The target is a single-stranded DNA binding protein from Acrochaetiaceae. Its site is a patch of strands and adjoining loops, rich in aromatic side chains.

Target sequence: MNFCFLTAQIATWPEKYISKKGKLFTHFFIRVPNPKKGNPFFYIHASARQETALQLINWYARGDYILLEGHLRLNMSANRNYHLELNILRESPLVLEL

Starting antibody Fv: VH: QVQLQESGPGLVKPSETLSLTCAVSGYSIGVATRWGWIRQPPGKGLEWIGSISHHGSAKYNPSLKSRVTISVDTSKNQFSLKLSSVTAADTAVYYCAGLRVIFAAIDNWGQGTLVTVSS VL: QSVLTQPPSVSAAPGQKVTISCSGSSSDFEDLLVSWYQQLPGTAPKLLIYDNNKRPSGIPDRFSGSKSGTSATLGITGLQTGDEADYYCGTEDDSHRYVFGGGTKLEIK

The predicted pose of the binder on its target:
């Protein structure tokens, strides 16, 4: 079973695109918060479809904290560099209340 | 080493379509970058024309949008520019470029090709 | 849609420090990432600064960037004659459209 829950920060503005079949998608990068100060983040390419995509495009911005549910995949790019891909099934805003 | 190489005619007649191709080597077109075109008229500043993602989602400078088409061919690792109905004002050096998505920064530039619009 | 305003030129002597400003025309600029580009005479631009204040590998630390409010600044210390160039700020908006400043000519006297 490939299913995960991930808290992350939105790192790039969600980009809209329409597939050849007319389906709405979005894609963007998220970064995983590091609990140790000064440590680097790592980035995950994220995508969503249809209603989830519409919500991400319309209601979220770069810098927002978010709870994501979906499937993680490891993709190989050119020069044998790997990146993580998250196929988002559900999103929820992550609001820090003090 | 990522390399970008522009190709296309250096002379275009008024009212015709300017057409350029950029070949990308040393890097596969994918999710990490957007690819685009910037121009610079002689003695003037840089003007962003537009960019495209690997799956074909294009964004254009509003001042040029009605005349611009940018396309990507991931199987050839190339992207292209078409600018229709050119005038002398479109005479410029045209650069192809790669934007690193997570930095929102243009980190790879072609060497540029002069396109002159003249009768 | 943001307009980025730069001074048309700045000048300084070798060894001195100079700053080049880049002012955004809208409040959205505060949330955007600013990059700086160097264009030596007769060459393509190259990236000097990204993410407001970070240097790519190979760019010496005498080049620096900062951003506060609606203004970004490129700083260059220890000026060399080879720094004579045009400098552009640039940013990408929330719709993935890019804009450059008008450019600043740096003259070394």
């Amino acid at each position: 079973m490939n299913f995960c829950f991930l808290t992350a920060q939105i790192a790039t503005w969600p980009e809209k695109y329409i597939s050849k079949k007319g389906k709405l998608f979005t894609h963007f990068f998220i970064r995983v918060p590091n609990p140790k100060k000064g440590n680097p983040f790592f980035y995950i390419h994220a995508s969503a479809r249809q209603e989830t995509a519409l919500q991400l495009i319309n209601w979220y911005a770069r810098g927002d904290y978010i709870l994501l549910e979906g499937h993680l995949r490891l993709n190989m790019s050119a020069n044998r560099n790997y990146h993580l891909e998250l196929n988002i099934l559900r999103e929820s805003p992550l609001v820090l209340e003090l | 080493q990522v390399q970008l190489q522009e190709s296309g005619p250096g002379l275009v007649k008024p009212s015709e379509t300017l057409s350029l191709t950029c070949a990308v080597s040393g890097y596969s077109i994918g999710v990490a970058t957007r690819w685009g075109w910037i121009r610079q008229p002689p003695g003037k500043g840089l003007e962003w024309i537009g960019s495209i993602s690997h799956h074909g989602s294009a964004k254009y400078n509003p001042s040029l949008k009605s005349r611009v088409t940018i396309s990507v061919d991931t199987s050839k690792n190339q992207f292209s520019l078409k600018l229709s109905s050119v005038t002398a004002a479109d005479t410029a050096v045209y650069y192809c470029a790669g934007l690193r998505v997570i930095f929102a920064a243009i980190d790879n530039w072609g060497q540029g090709t002069l396109v002159t619009v003249s009768s | 849609q943001s307009v980025l305003t730069q001074p048309p030129s700045v000048s300084a002597a070798p060894g001195q420090k100079v700053t080049i400003s880049c002012s955004g025309s809208s409040s959205d600029f505060e949330d955007l990432l600013v990059s700086w580009y160097q264009q030596l005479p007769g060459t393509a631009p190259k990236l000097l600064i990204y993410d407001n204040n970070k240097r790519p590998s190979g760019i010496p630390d005498r080049f620096s960037g900062s951003k506060s409010g609606t203004s970004a600044t490129l700083g260059i210390t220890g000026l060399q004659t080879g720094d004579e160039a045009d400098y552009y700020c640039g940013t990408e908006d929330d719709s993935h459209r890019y804009v450059f400043g008008g450019g600043t000519k740096l003259e070394i006297k």

Numbering runs sequentially along each chain. At the start, the heavy chain covers target T12, E15, K16, Y17, H27, F29, Y43, H45 and H83, while the light chain meets W13, E15 and R62. All structures and binding effects here are computed, not measured, and may be mistaken.

## Candidate 1

The substitution is A to E at heavy-chain position 32, where alanine grazes target F29. Predicted effect on affinity: beneficial. Glutamate only brushes target F29 and H83, so the contacts do not clearly explain the gain. This becomes the reference, the best design so far and the base for further substitutions.

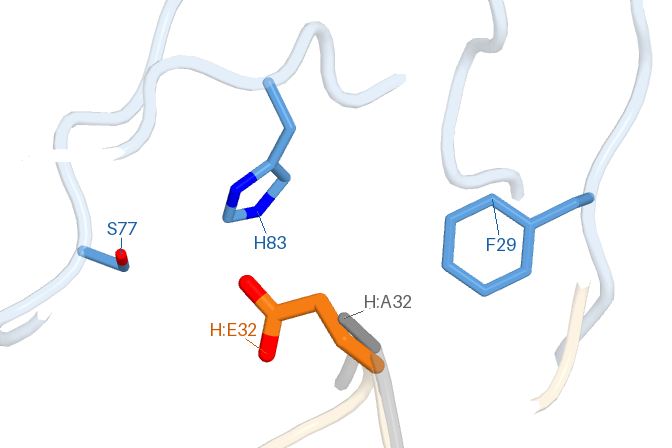
Heavy-chain A to E at position 32, with the old side chain gray, the new one orange, and target F29, S77 and H83 blue. Only one of the repeated predictions is pictured each time, with dashes for its possible hydrogen bonds; only those that persist from model to model count as bonds in the text.

## Candidate 2

The heavy chain takes G to L at position 26 and R to F at 34. Glycine skims target N79; arginine forms a salt bridge with target E15. The modelled interaction loses strength against the reference. Leucine finds no steady partner, and phenylalanine rests against E15 without balancing its charge, a likely cost.

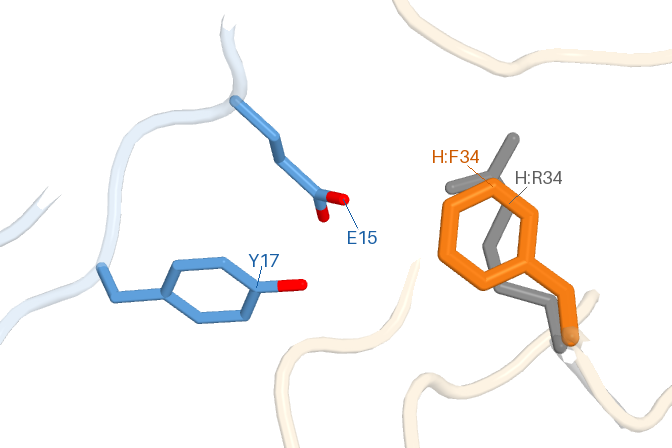
Heavy-chain R to F at position 34, with target E15 and Y17.

## Candidate 3

E to D at heavy-chain position 32 accompanies D to S at light-chain position 94. The old residues brush target F29 and H83 and lie against target W13, respectively. With both adopted, the binder is expected to bind about as before. Aspartate still grazes F29 and serine keeps W13, suggesting that this tryptophan needs no acidic partner. The reference stands.

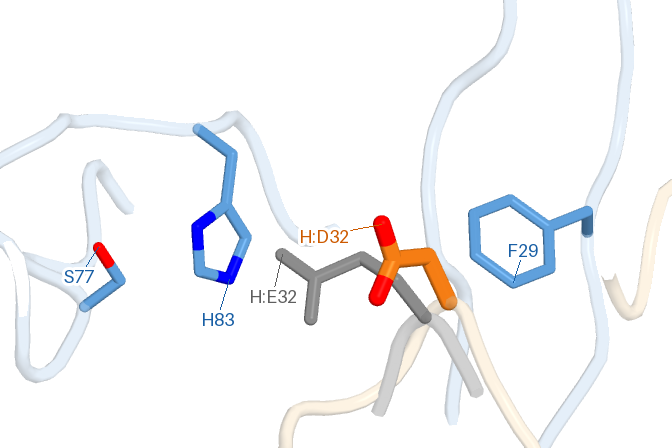
Heavy-chain E to D at position 32, with target F29, S77 and H83.

## Candidate 4

The heavy chain takes Y to Q at position 27 and H to D at 55. Tyrosine contacts target N79; histidine sits against target Y17 and H27. The pair severely compromises predicted affinity. No reliable pose emerges, though a short, charged aspartate plausibly suits those rings poorly.

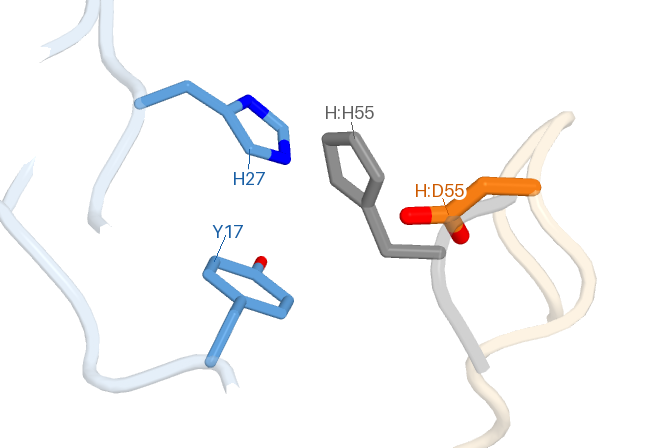
Heavy-chain H to D at position 55, with target Y17 and H27.

## Candidate 5

The light chain takes L to W at position 33 and H to V at 96. Leucine leans on target R62; histidine touches target W13 and E15 and hydrogen-bonds to the W13 backbone. Owing to these substitutions, the modelled complex weakens greatly. Its geometry is too uncertain to read; crowding by tryptophan or loss of the histidine contacts could be responsible.

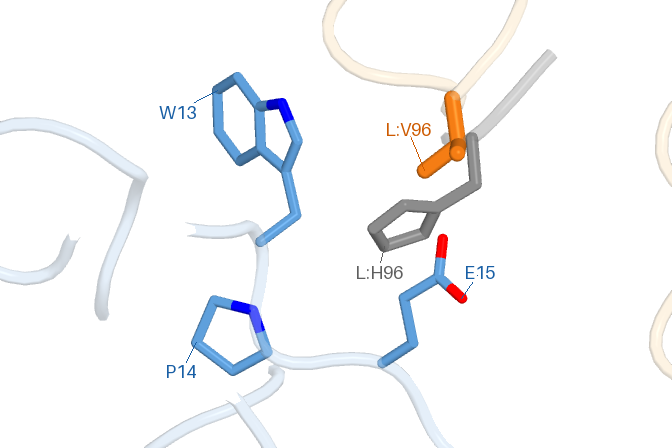
Light-chain H to V at position 96, with target W13, P14 and E15.

## Candidate 6

The heavy chain takes V to N at position 31, which contacts target H45, and V to L at 101, which contacts target T12 and F29. Predicted target binding is preserved. Asparagine keeps H45, leucine keeps only F29, and heavy-chain S53 gains a hydrogen bond to target E15, perhaps compensating. Neither substitution is kept.

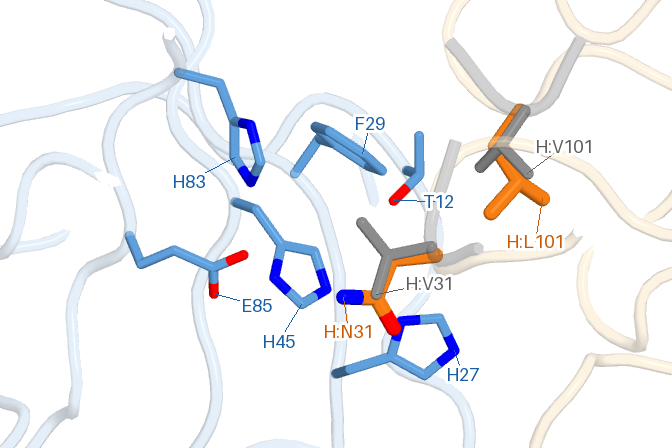
Heavy-chain V to N at position 31 and V to L at 101, with target T12, F29, H45 and H83.

## Candidate 7

H to D at heavy-chain position 55 joins D to E at light-chain position 94. The former site touches target Y17 and H27, the latter target W13. Predicted effect on affinity: strongly detrimental. The binder cannot be placed with confidence. Sharing this aspartate with candidate 4 makes it the main suspect, although it is not isolated in either.

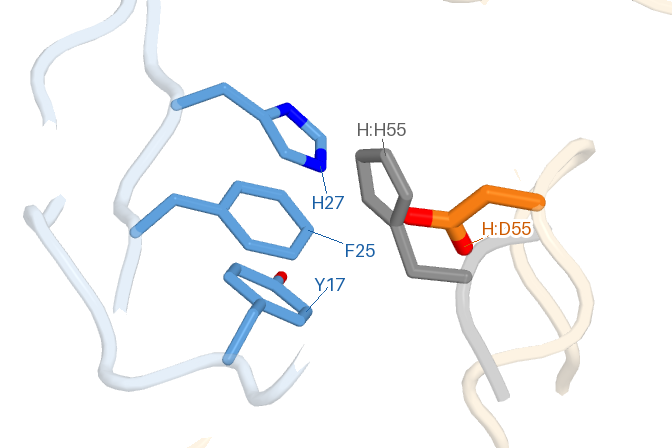
Heavy-chain H to D at position 55, with target Y17, F25 and H27.

## Candidate 8

H to M at heavy-chain position 55 replaces the ring lying against target Y17 and H27. The computed interaction keeps the strength of the reference, which stays. Methionine meets target Y17 and F25, and heavy-chain S53 and S57 also engage Y17. Light-chain L32 picks up target W13 as light-chain H96 releases it. A flexible hydrophobic side chain apparently serves here too.

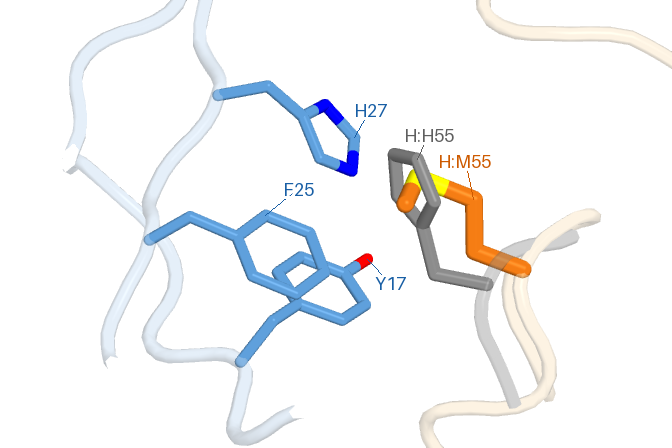
Heavy-chain H to M at position 55, with target Y17, F25 and H27.

## Candidate 9

S to A at heavy-chain position 28 comes with E to Y at light-chain position 92. The serine backbone hydrogen-bonds to target N79; glutamate has no stable contact. Once both are adopted, the binder is predicted to bind more tightly. Alanine keeps that bond and adds target A78, while tyrosine settles against target W13. Added nonpolar contact at either site may outweigh a lost hydrogen bond between the light-chain D31 backbone and target R62. This is the new reference.

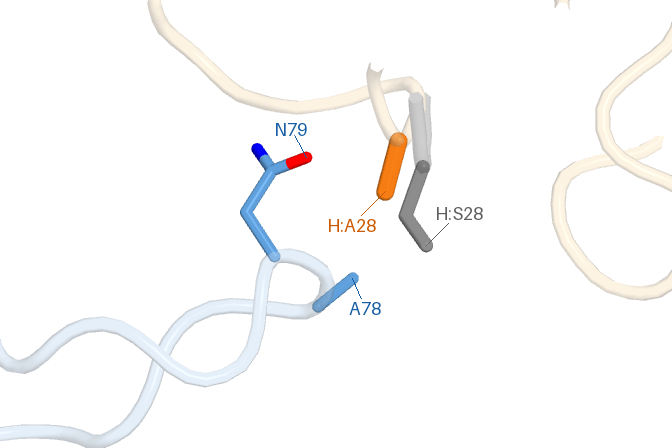
Heavy-chain S to A at position 28, with target A78 and N79.

## Candidate 10

H to F is made at both heavy-chain position 55, beside target Y17 and H27, and light-chain position 96, which touches target W13 and E15 and bonds to the W13 backbone. The pair spares predicted affinity. Both rings keep their neighbours, position 55 adds target F25, and heavy-chain S57 reaches Y17. Extra packing may offset the missing hydrogen bond. The reference is unchanged.

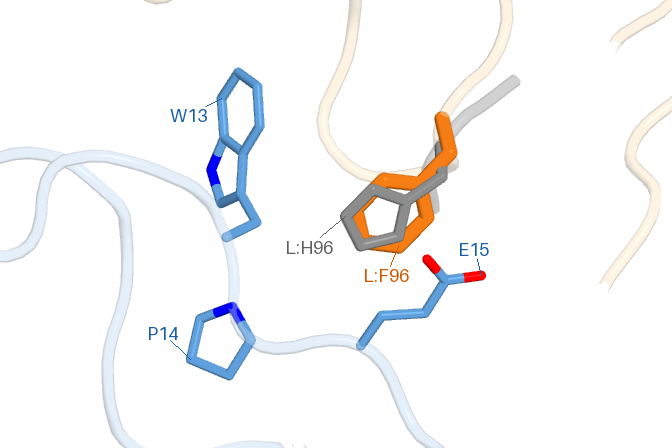
Light-chain H to F at position 96, with target W13, P14 and E15.

## Candidate 11

The heavy chain takes A to S at position 28 and S to N at 57. Alanine contacts target A78 and N79; the old serine hydrogen-bonds to target E15 and the K16 backbone. The modelled complex stays about as stable as before. The N79 and K16 bonds survive, while the A78 contact and E15 bond go, suggesting that neither is essential. The reference stands.

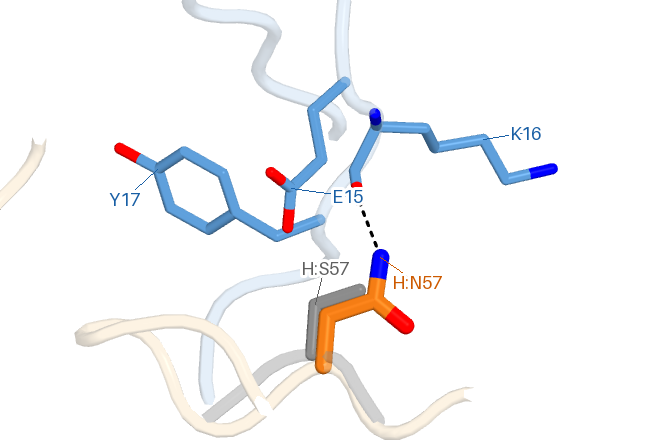
Heavy-chain S to N at position 57, with target E15, K16 and Y17.

## Candidate 12

The substitution is H to Y at light-chain position 96, where histidine touches target W13 and E15 and bonds to the W13 backbone. Predicted target binding is sharply diminished. Tyrosine retains those contacts, but light-chain Y92 loses W13. The larger ring may disturb that packing, though the contacts hardly explain so large a drop.

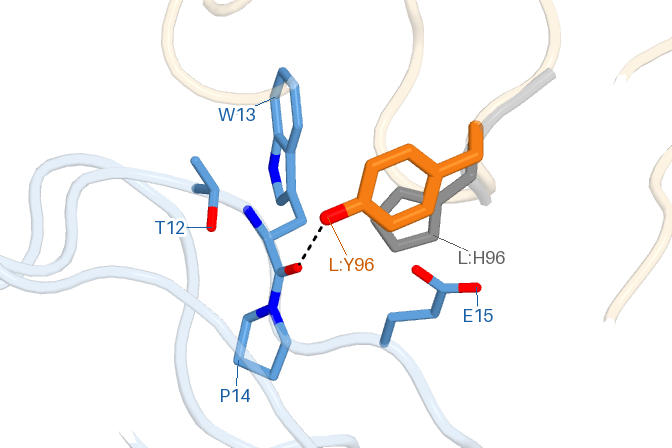
Light-chain H to Y at position 96, with target T12, W13, P14 and E15.

## Candidate 13

H to Y at heavy-chain position 54, which has no steady target contact, joins D to S at light-chain position 94, against target W13. Predicted effect on affinity: beneficial. Tyrosine also lacks a steady partner and serine keeps W13, so the contacts leave the gain unexplained. Both substitutions enter the reference.

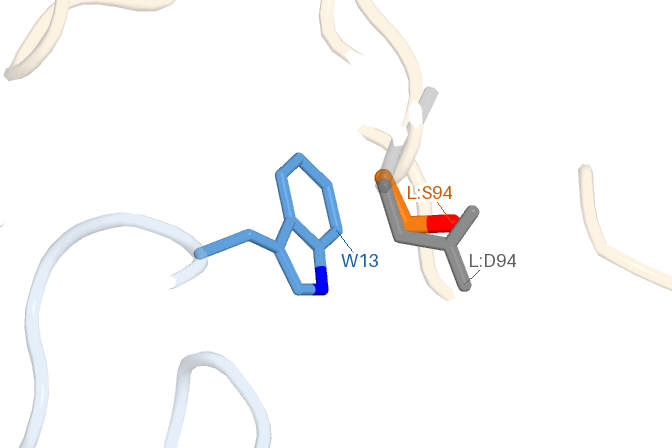
Light-chain D to S at position 94, with target W13.

## Candidate 14

S to K at heavy-chain position 57 accompanies L to K at light-chain position 32. Serine hydrogen-bonds to target E15 and the K16 backbone; leucine now rests on target W13. The modelled interaction keeps the strength of the reference, which stays. The heavy-chain lysine lies against E15 without those bonds, and the light-chain lysine disengages. Compensation may come from heavy-chain V31 meeting target F29, light-chain L33 meeting W13, and a salt bridge from light-chain D51 to target R62.

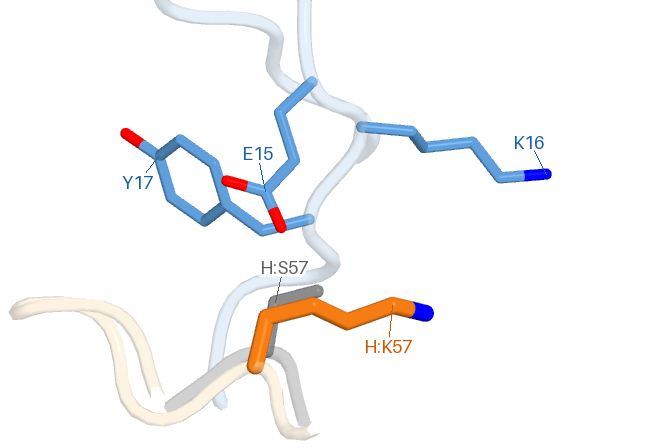
Heavy-chain S to K at position 57, with target E15, K16 and Y17.

## Candidate 15

The light chain takes L to D at position 32 and H to Y at 96. Both old residues touch target W13, and histidine also touches target E15. With these adopted, the binder is expected to bind more loosely. Aspartate leaves W13, and heavy-chain S57 loses its bond to target K16. Tyrosine adds hydrogen bonds to the target backbone at P14 and E15, while light-chain L33 and D51 gain target W13 and R62, respectively. Given candidate 12, tyrosine is a likely liability despite its added bonds.

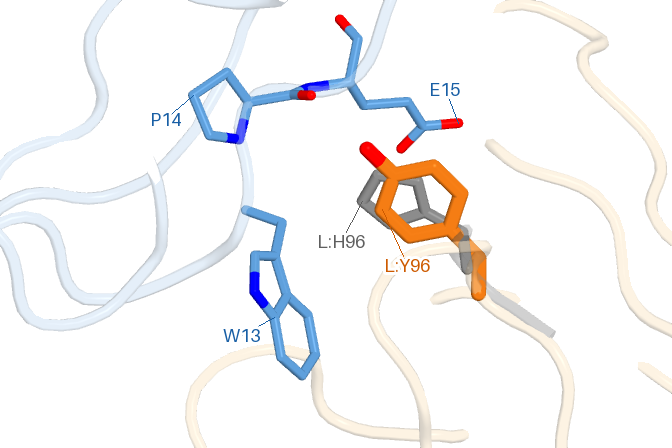
Light-chain H to Y at position 96, with target W13, P14 and E15.

## Candidate 16

The light chain takes L to V at position 32 and D to E at 93. Leucine presses on target W13, which aspartate only skims. The pair spares computed affinity and is not kept. Valine loses W13, glutamate still skims it, and heavy-chain S57 loses its bond to target K16. The contacts gained by heavy-chain V31 and light-chain L33 and D51 in candidate 14 reappear, possibly balancing this.

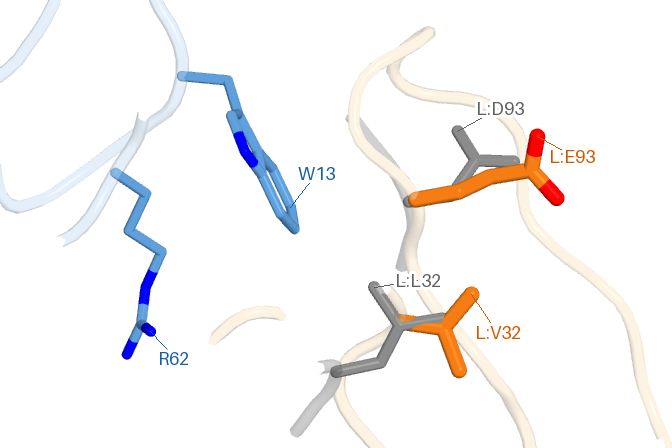
Light-chain L to V at position 32 and D to E at 93, with target W13 and R62.

## Candidate 17

H to F at heavy-chain position 55 alone changes the ring facing target Y17 and H27. The complex is predicted to hold as before. Phenylalanine keeps both and adds target H45, suggesting that packing matters more here than histidine's polarity. The reference stays.

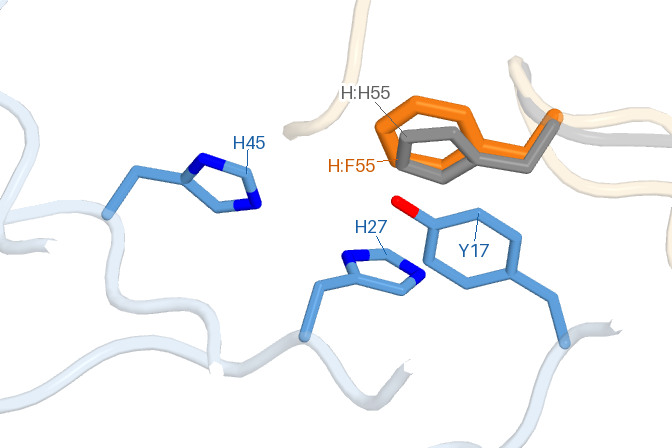
Heavy-chain H to F at position 55, with target Y17, H27 and H45.

## Candidate 18

R to L at heavy-chain position 34 joins Y to N at light-chain position 92. Arginine pairs with target E15; tyrosine now only grazes target W13. Predicted target binding is greatly diminished. Leucine scarcely reaches E15, asparagine grazes W13, and heavy-chain E32 loses its packing against target F29. As in candidate 2, the missing salt bridge is the likeliest cause, though neither candidate isolates it.

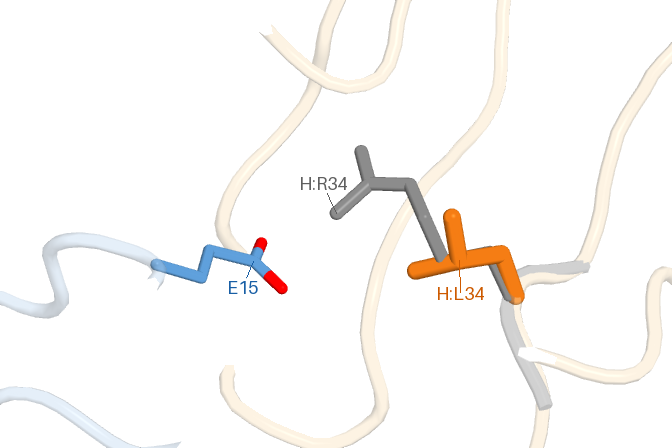
Heavy-chain R to L at position 34, with target E15.

## Resulting design

Candidate 13 is the best overall, with far better predicted binding than the start and a moderately confident interface. It carries heavy-chain S to A at position 28, A to E at 32 and H to Y at 54, plus light-chain E to Y at 92 and D to S at 94.

Final sequence: VH: QVQLQESGPGLVKPSETLSLTCAVSGYAIGVETRWGWIRQPPGKGLEWIGSISYHGSAKYNPSLKSRVTISVDTSKNQFSLKLSSVTAADTAVYYCAGLRVIFAAIDNWGQGTLVTVSS VL: QSVLTQPPSVSAAPGQKVTISCSGSSSDFEDLLVSWYQQLPGTAPKLLIYDNNKRPSGIPDRFSGSKSGTSATLGITGLQTGDEADYYCGTYDSSHRYVFGGGTKLEIK

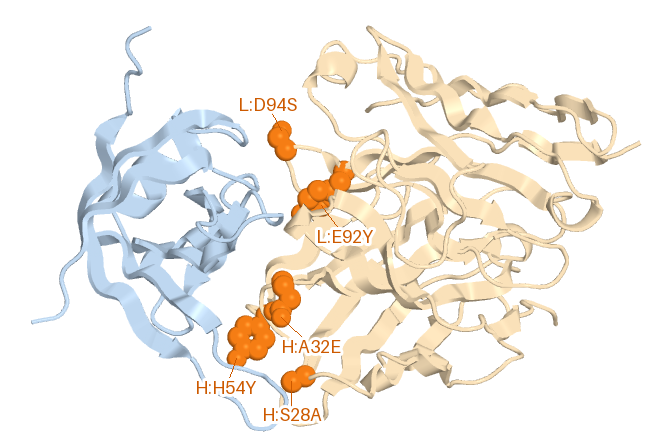
The whole final complex, with the target pale blue, the binder pale orange, and side chains that differ from the start as orange spheres.

## What the target wants

The predictions favor arginine at heavy-chain position 34 to pair with target E15, and histidine, phenylalanine or methionine at heavy-chain 55 against target Y17. Hydrophobic heavy-chain V101 and I102 cover target F29, where neighbouring heavy-chain position 32 does better with glutamate than alanine. Around target W13 sit light-chain L32, S94 and H96. Histidine suits that last position, and phenylalanine is tolerated in a paired substitution. Heavy-chain positions 31 and 57 and light-chain 32 appear more permissive.

The predictions argue against tyrosine at light-chain 96 and, on evidence from paired substitutions, against aspartate at heavy-chain 55, nonpolar replacements for heavy-chain R34, and light-chain W33 combined with V96. Added contacts alone do not ensure tighter predicted binding.